# Nanobody substitutions against a glutaredoxin domain-containing protein

Target, from Alphaproteobacteria: MGVEIYTKDSCMFCKKAKEMFQENGIPYQEHDVSTVAKFKAMQDRITGAKTVPQIIIDGHLIGGFEVLDAHKEAIFAKLKKTRASG

Starting nanobody: EVQLQASGGGFVQPGGSLRLSCAASGYAFDFLSMGWFRQAPGKEREFVSAIDSGEPPRTYYADSVKGRFTISRDNSKNTVYLQMNSLRAEDTATYYCAPAVYSGGRWRGGEYAYWGQGTQVTVSS

In silico complex, binder last:
């Protein structure tokens, strides 16, 4: 089960997203997209993405920080349940 | 590879019914609230209905559709549905589905939702 976060340097919502996963004890892989080429590669994977962060769980898109924050209780409850069963 | 594909629209007389479907590919569907939104020509996109990811899920409706429309979801198919009964001319619009958020006292599509083409509903005699 894997969490991926696409980020840029000096991105406040990227920092907030990472802190949210850290505070809940959920590991994540960070993808820095601070270059034009890397940002375009993110957009090829995530149709319609225009900003960071972008959060993916188990290969499936959650969305950006607003979506993560709005659903955080359900997301982290389900993620902690999956980890506890392992 | 993320897609939101709404279907099931059509032409219908006032008082009629339609059932819309929305397949959500590439989204973490089980984690997300899903919503239906609509846009008539020359108007802004507006909220119609939302369903959260709870067990059982909670449902939400714009006042204009309450009692006539029913939202549901099937997590095994990554699909959200909208049953529309007692249709009226003012329901004529393109209907879109998307992950939904409740923020600022209102429902809206998520910041990065790709709206897709939507599905047309036309209610006319």
């Amino acid at each position: 089960m894997g969490v991926e976060i696409y980020t840029k340097d000096s991105c406040m919502f990227c920092k907030k997203a990472k802190e949210m996963f850290q505070e809940n004890g959920i590991p994540y892989q960070e993808h820095d997209v601070s270059t034009v080429a890397k940002f375009k590669a993110m957009q090829d994977r995530i149709t319609g993405a225009k900003t960071v962060p972008q959060i993916i769980i188990d290969g499936h898109l959650i969305g950006g920080f607003e979506v993560l924050d709005a659903h955080k209780e359900a997301i982290f409850a389900k993620l902690k349940k999956t980890r506890a069963s392992g | 590879e993320v897609q939101l594909q709404a279907s099931g629209g059509g032409f219908v007389q006032p008082g009629g019914s339609l059932r819309l479907s929305c397949a959500a590919s590439g989204y973490a569907f089980d984690f997300l609230s899903m919503g239906w939104f609509r846009q008539a020509p020359g108007k802004e996109r507006e909220f119609v209905s939302a369903i959260d990811s709870g067990e059982p899920p909670r449902t939400y409706y714009a006042d204009s559709v309450k009692g006539r429309f029913t939202i549901s979801r099937d997590n095994s198919k990554n699909t959200v549905y909208l049953q529309m009964n007692s249709l009226r001319a003012e329901d004529t619009a393109t209907y879109y589905c998307a992950p939904a958020v409740y923020s600022g006292g209102r429902w809206r599509g998520g910041e990065y939702a790709y709206w897709g083409q939507g599905t047309q509903v036309t209610v006319s005699s």

The site includes the target's strand residues I57, H60, L61 and I62, helical residues E66, V67, A70, H71, A74, I75 and K78, and a stretch from R45 to T51 that is mostly loop. In the starting design, the binder's CDR1 lies along the strand and reaches the helical face, while CDR3 meets the regions around E66 and T51. Numbering is sequential along each chain and follows no antibody scheme.

All structures and effects on binding described here are computed, not measured. Each round modifies the best design so far, called the template, and is compared with it. Substitutions are always in the binder.

## Round 1: F31L/V101I

F31L/V101I is predicted to be beneficial and becomes the template. In CDR1, leucine keeps the phenylalanine's contacts with the target's I75 and K78 but gives up I62. In CDR3, isoleucine rests against target E66, V67 and A70 as valine did, and its extra carbon may fill that surface better. Binder V2 also gains a backbone hydrogen bond to target T47.

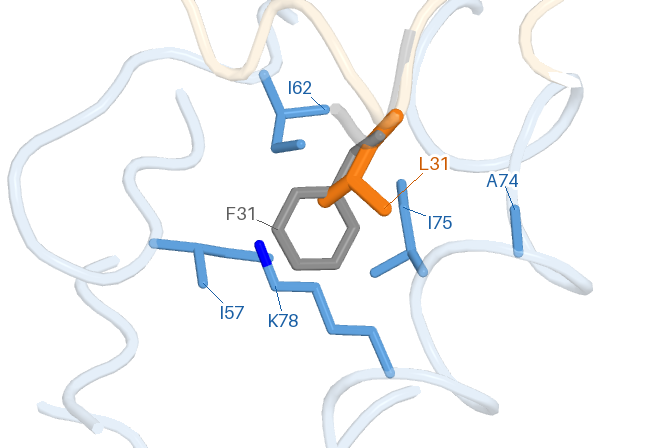
F31L near target I62, I75 and K78, with the old side chain gray, the new one orange and target residues blue. Each close-up shows one of several predicted models, with close polar atoms joined by dashes; the discussion ignores those that don't recur across predictions.

## Round 2: L31F

Restoring phenylalanine with L31F is predicted to be neutral, so L31 stays. The ring regains the target's I62 while keeping I75 and K78. Either hydrophobic residue seems to suit this patch, which points to V101I as the source of the previous gain.

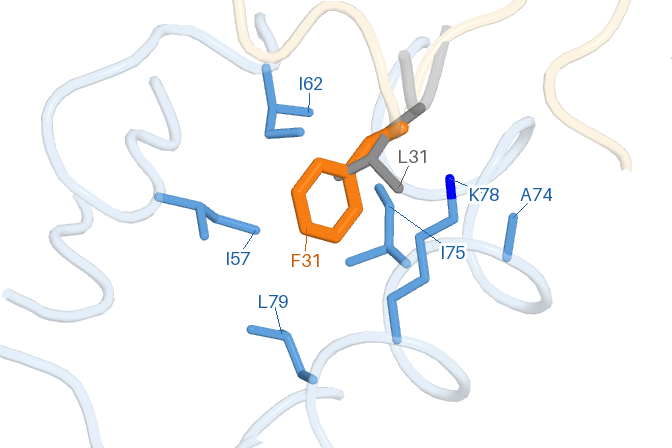
L31F beside target I62, I75 and K78.

## Round 3: Y27D/I101T

Predicted affinity decreases sharply with Y27D/I101T, and the binder can no longer be placed reliably. Y27 had covered the target's L61, and I101 its E66, V67 and A70. Smaller, more polar side chains probably suit these largely nonpolar contacts poorly, though their separate effects are unknown.

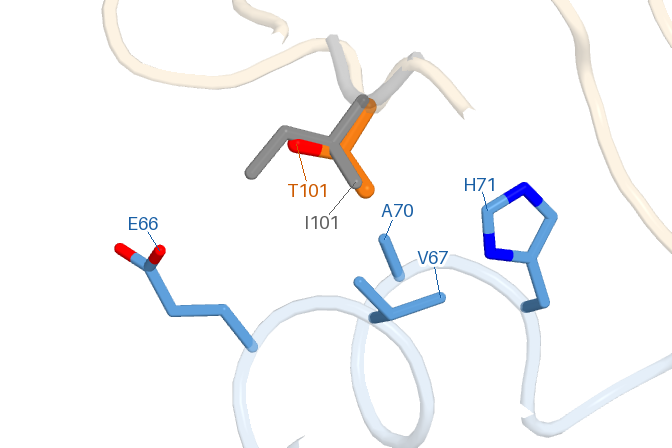
I101T overlaid on the template's pose, near target E66, V67 and A70.

## Round 4: L32I

L32I brings a large predicted loss. Leucine sits against the target's H71, whereas isoleucine only grazes I62, V67 and H71. A new contact between binder L31 and target I62 does not compensate. Because the two residues are isomers, shape is the likely cause: isoleucine branches closer to the backbone.

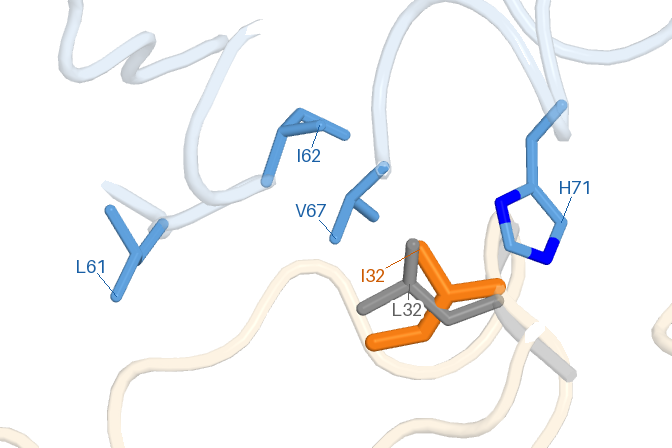
L32I among target I62, V67 and H71.

## Round 5: Y27M

Y27M is predicted to be strongly deleterious. Tyrosine lies against the target's L61, but methionine merely brushes H60 and L61, and binder V2 loses its hydrogen bond to target T47. A thin, flexible chain may cover the leucine less well than a broad ring does.

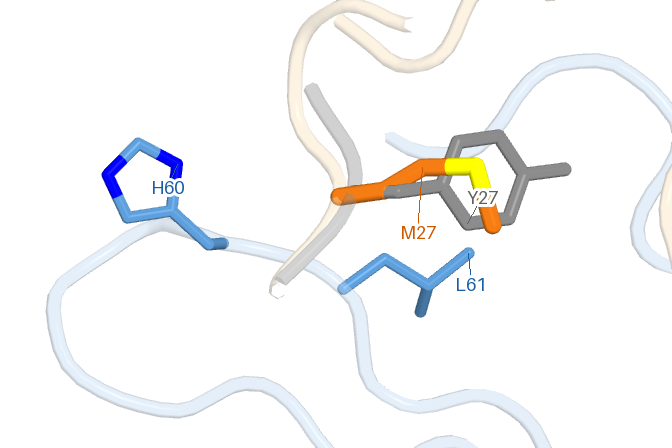
Y27M next to target H60 and L61.

## Round 6: R108M

With R108M in CDR3, predicted affinity decreases. Arginine forms a salt bridge with the target's E66, while uncharged methionine finds no lasting contact. This single substitution suggests that the charge pair contributes to the interface.

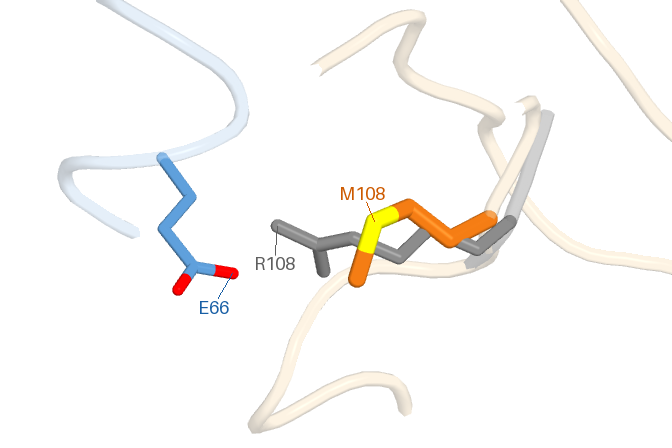
R108M and target E66.

## Round 7: L32Y/Y112K

L32Y/Y112K is predicted to be very harmful, leaving the binding mode uncertain. In the template, L32 touches the target's H71 and Y112 touches its T51. Tyrosine may be too bulky for position 32, which already appears sensitive to shape, but this round cannot separate that from the lysine's effect.

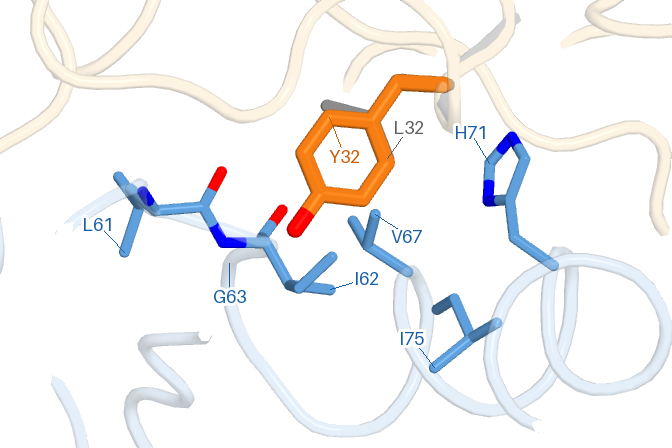
L32Y superimposed on the template's pose, near target I62, V67 and H71.

## Round 8: G110R/Y114H

A large predicted loss follows G110R/Y114H, and no dependable model of the complex emerges. G110 had only skimmed the target's E66, while Y114 lay against its T47 and G48. Arginine might crowd the helix despite the favorable charge nearby, or the smaller histidine might weaken the loop contact.

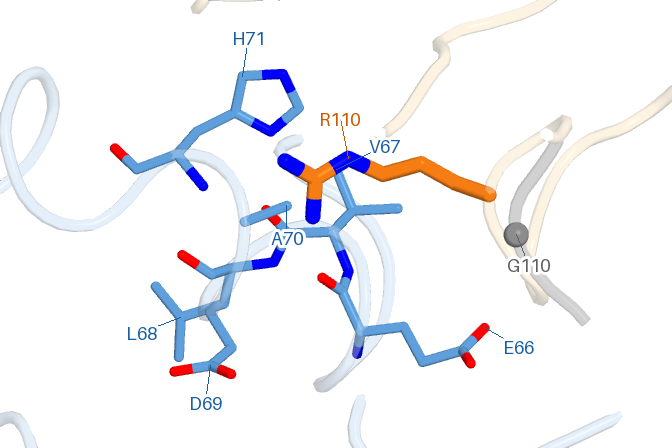
G110R placed on the template's pose, beside target E66, V67 and A70.

## Round 9: G26A/Y112F

Predicted affinity falls steeply for G26A/Y112F. G26 makes a backbone hydrogen bond with the target's L61, whereas alanine keeps only a glancing contact with H60 and L61. Residue 112, now without its hydroxyl, moves from target T51 to A49. Binder Y114 trades target T47 for I46 and L61, and binder V2 loses its bond to T47. The interface appears to have shifted, and either substitution could be responsible.

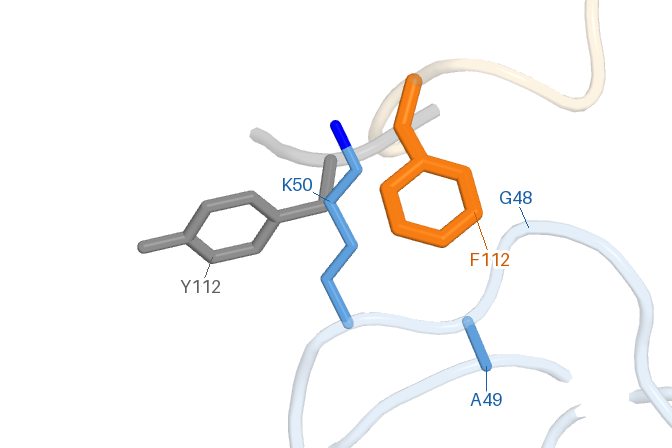
Y112F near target G48, A49 and K50, with the old binder overlaid on the new pose.

## Round 10: L31F/I101F

L31F/I101F is predicted to be deleterious. F31 again adds the target's I62, and since that substitution was neutral alone, I101F is the likelier cause. F101 still meets target E66, V67 and A70, but its bulk may displace CDR3, as binder R108 loses its salt bridge with E66. Binder E111 moves away from that like charge and hydrogen-bonds to target T51, while the bond from binder V2 to target T47 disappears.

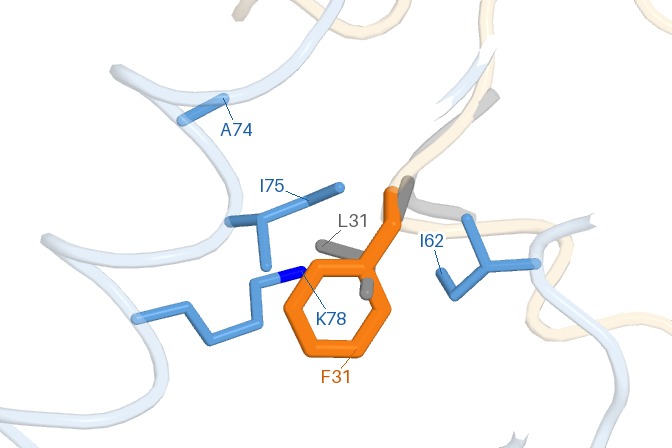
L31F against target I62, A74, I75 and K78.

## Round 11: D30S/I101F

D30S/I101F gives a predicted loss. The template's D30 forms a salt bridge with the target's K78, and serine makes no stable contact in its place. F101 keeps the isoleucine's partners. Binder L32 gains target I62, but binder V2 and Y114 both lose T47. With I101F already suspect, the cost of removing the salt bridge is unclear.

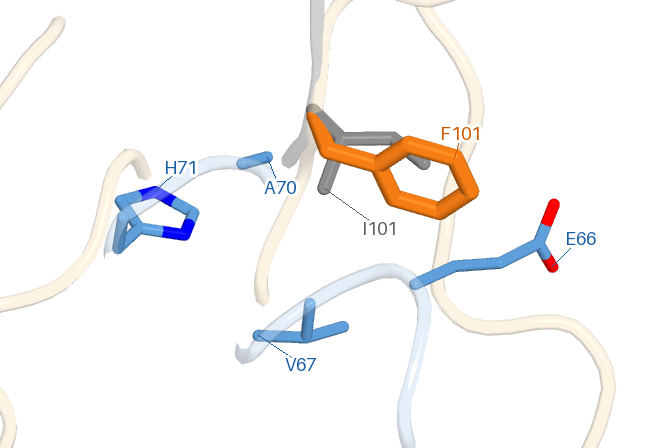
I101F beside target E66, V67, A70 and H71.

## Round 12: G26S/Y27L

G26S/Y27L is predicted to be harmful. Serine preserves the backbone hydrogen bond to the target's L61, and leucine takes over the tyrosine's contact with that residue. However, binder V2 and Y114 both lose target T47, so the cost may come from a small repositioning that affects the neighboring loop contacts.

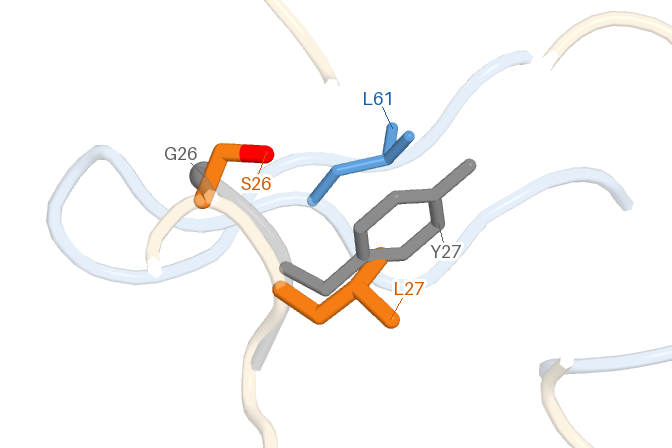
G26S and Y27L alongside target L61.

## Round 13: Y27W/A100K

Y27W/A100K causes a large decrease in predicted affinity, and the binder's placement becomes unreliable. Y27 had rested on the target's L61, and the backbone of CDR3 residue A100 had hydrogen-bonded to its H71. Both replacements are larger, so crowding at either position is plausible.

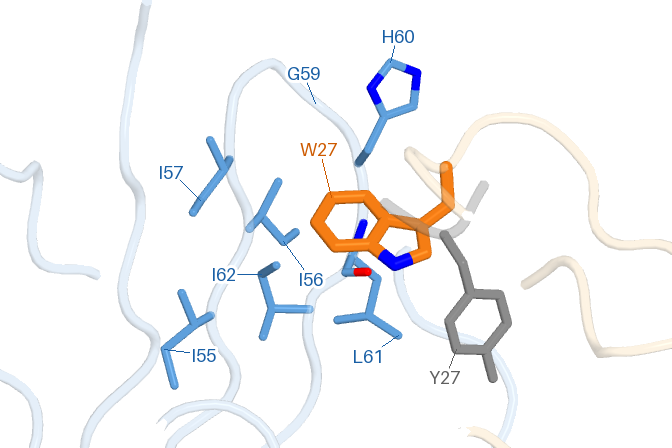
Y27W overlaid on the template's pose, near target H60, L61 and I62.

## Round 14: S33F

On its own, S33F is predicted to be severely deleterious, with no trustworthy binding geometry. The backbone of S33 hydrogen-bonds to the target's H71. That close approach probably leaves too little room for a phenyl ring.

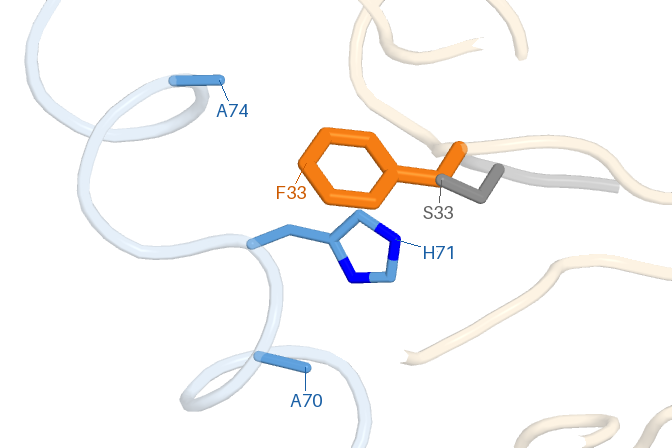
S33F near target A70, H71 and A74.

## Round 15: G110D

Predicted affinity increases with G110D, which joins the template. Glycine scarcely reached the target's E66, whereas aspartate settles against V67. The added contact may help, as may a less flexible CDR3. The contacts do not explain why a negative charge is accepted so near the acidic E66.

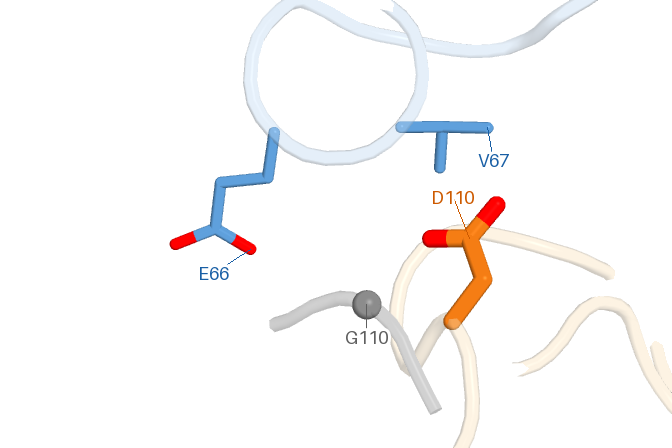
G110D beside target E66 and V67.

## Round 16: A28N/Y112K

A28N/Y112K yields a predicted gain, and both substitutions are carried forward. Asparagine retains the alanine's contacts with the target's H60 and I62 and its backbone bond to L61, and adds a hydrogen bond to the backbone of I57. Lysine gives up the tyrosine's firm contact with target T51 and only brushes G48, T51 and E66. Binder D30 loses its salt bridge to target K78.

The new hydrogen bond is a plausible source of the gain, but neither substitution is isolated. That Y112K is accommodated here makes L32Y the stronger suspect in round 7, although the templates differ.

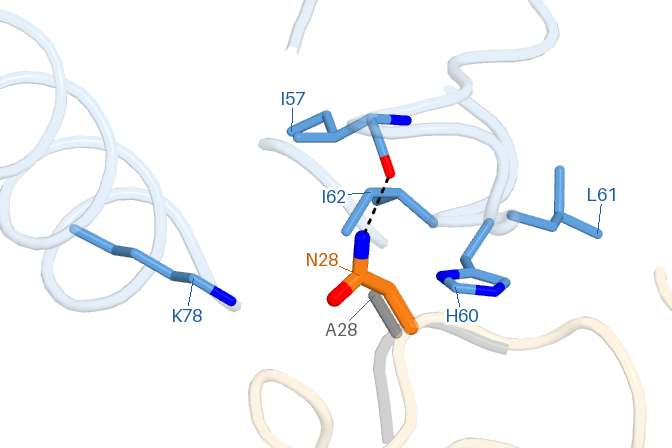
A28N among target I57, H60, L61 and I62.

## Round 17: I101D/D110N

I101D/D110N is predicted to be highly harmful, and the complex cannot be modelled with confidence. I101 had contacted the target's E66 and V67, and D110 its V67. Aspartate at 101 would replace a hydrophobic contact with a negative charge next to E66. That seems more disruptive than swapping an acid for its amide at 110, though neither is tested alone.

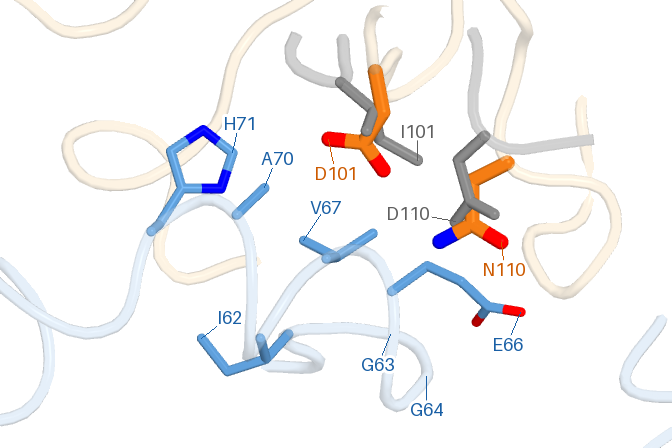
I101D and D110N near target E66, V67, A70 and H71.

## Round 18: S53T

S53T, in CDR2, is predicted to be harmless but brings no gain, so the template is unchanged. Serine is at the fringe of the target's A74, and threonine makes no persistent contact. Binder A100 loses its backbone bond to target H71 without evident cost.

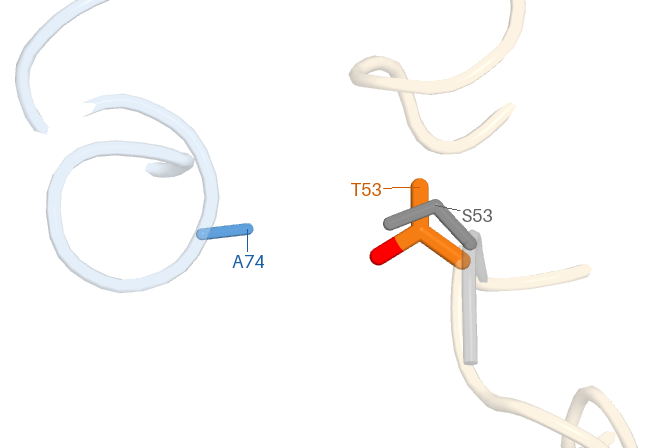
S53T near target A74.

## The resulting design

The best design overall comes from round 16 and carries A28N/F31L/V101I/G110D/Y112K. It shows a large predicted gain over the starting nanobody, and its interface is modelled with confidence.

Final sequence: EVQLQASGGGFVQPGGSLRLSCAASGYNFDLLSMGWFRQAPGKEREFVSAIDSGEPPRTYYADSVKGRFTISRDNSKNTVYLQMNSLRAEDTATYYCAPAIYSGGRWRGDEKAYWGQGTQVTVSS

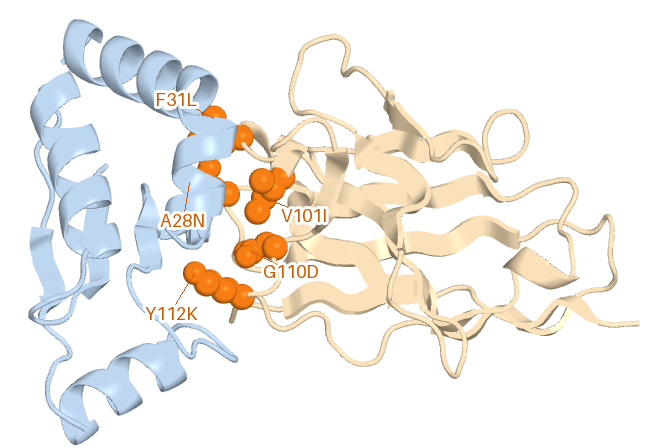
The final complex, with the target pale blue, the binder pale orange and side chains that differ from the start as orange spheres.

## What this target wants from a binder

Along the target's strand, the predictions favor backbone hydrogen bonds from binder positions 26 and 28 to L61. Glycine at 26 and tyrosine at 27 are the safest choices, since every variant altering either fares worse. Asparagine at 28 can also reach the target's I57 backbone. The bond from binder V2 to target T47 is absent in several poorer designs and looks worth preserving.

On the target's I62, H71, I75 and K78, the predictions favor hydrophobic residues of the right shape: leucine or phenylalanine at binder position 31, and leucine specifically at 32. A small residue at 33, such as serine, appears to let the backbone approach H71.

Around the target's E66 and V67, the favored binder residues are a medium-sized aliphatic one at 101, with isoleucine the best seen, arginine at 108 for the salt bridge, and aspartate at 110. Binder Y112 and the salt bridge from binder D30 to target K78 appear dispensable, and position 53 looks peripheral.

The clearest substitutions to avoid are methionine at 27, isoleucine at 32, phenylalanine at 33 and loss of the arginine at 108. Aromatic or polar residues at 101 also look unfavorable, though that prediction rests on paired substitutions.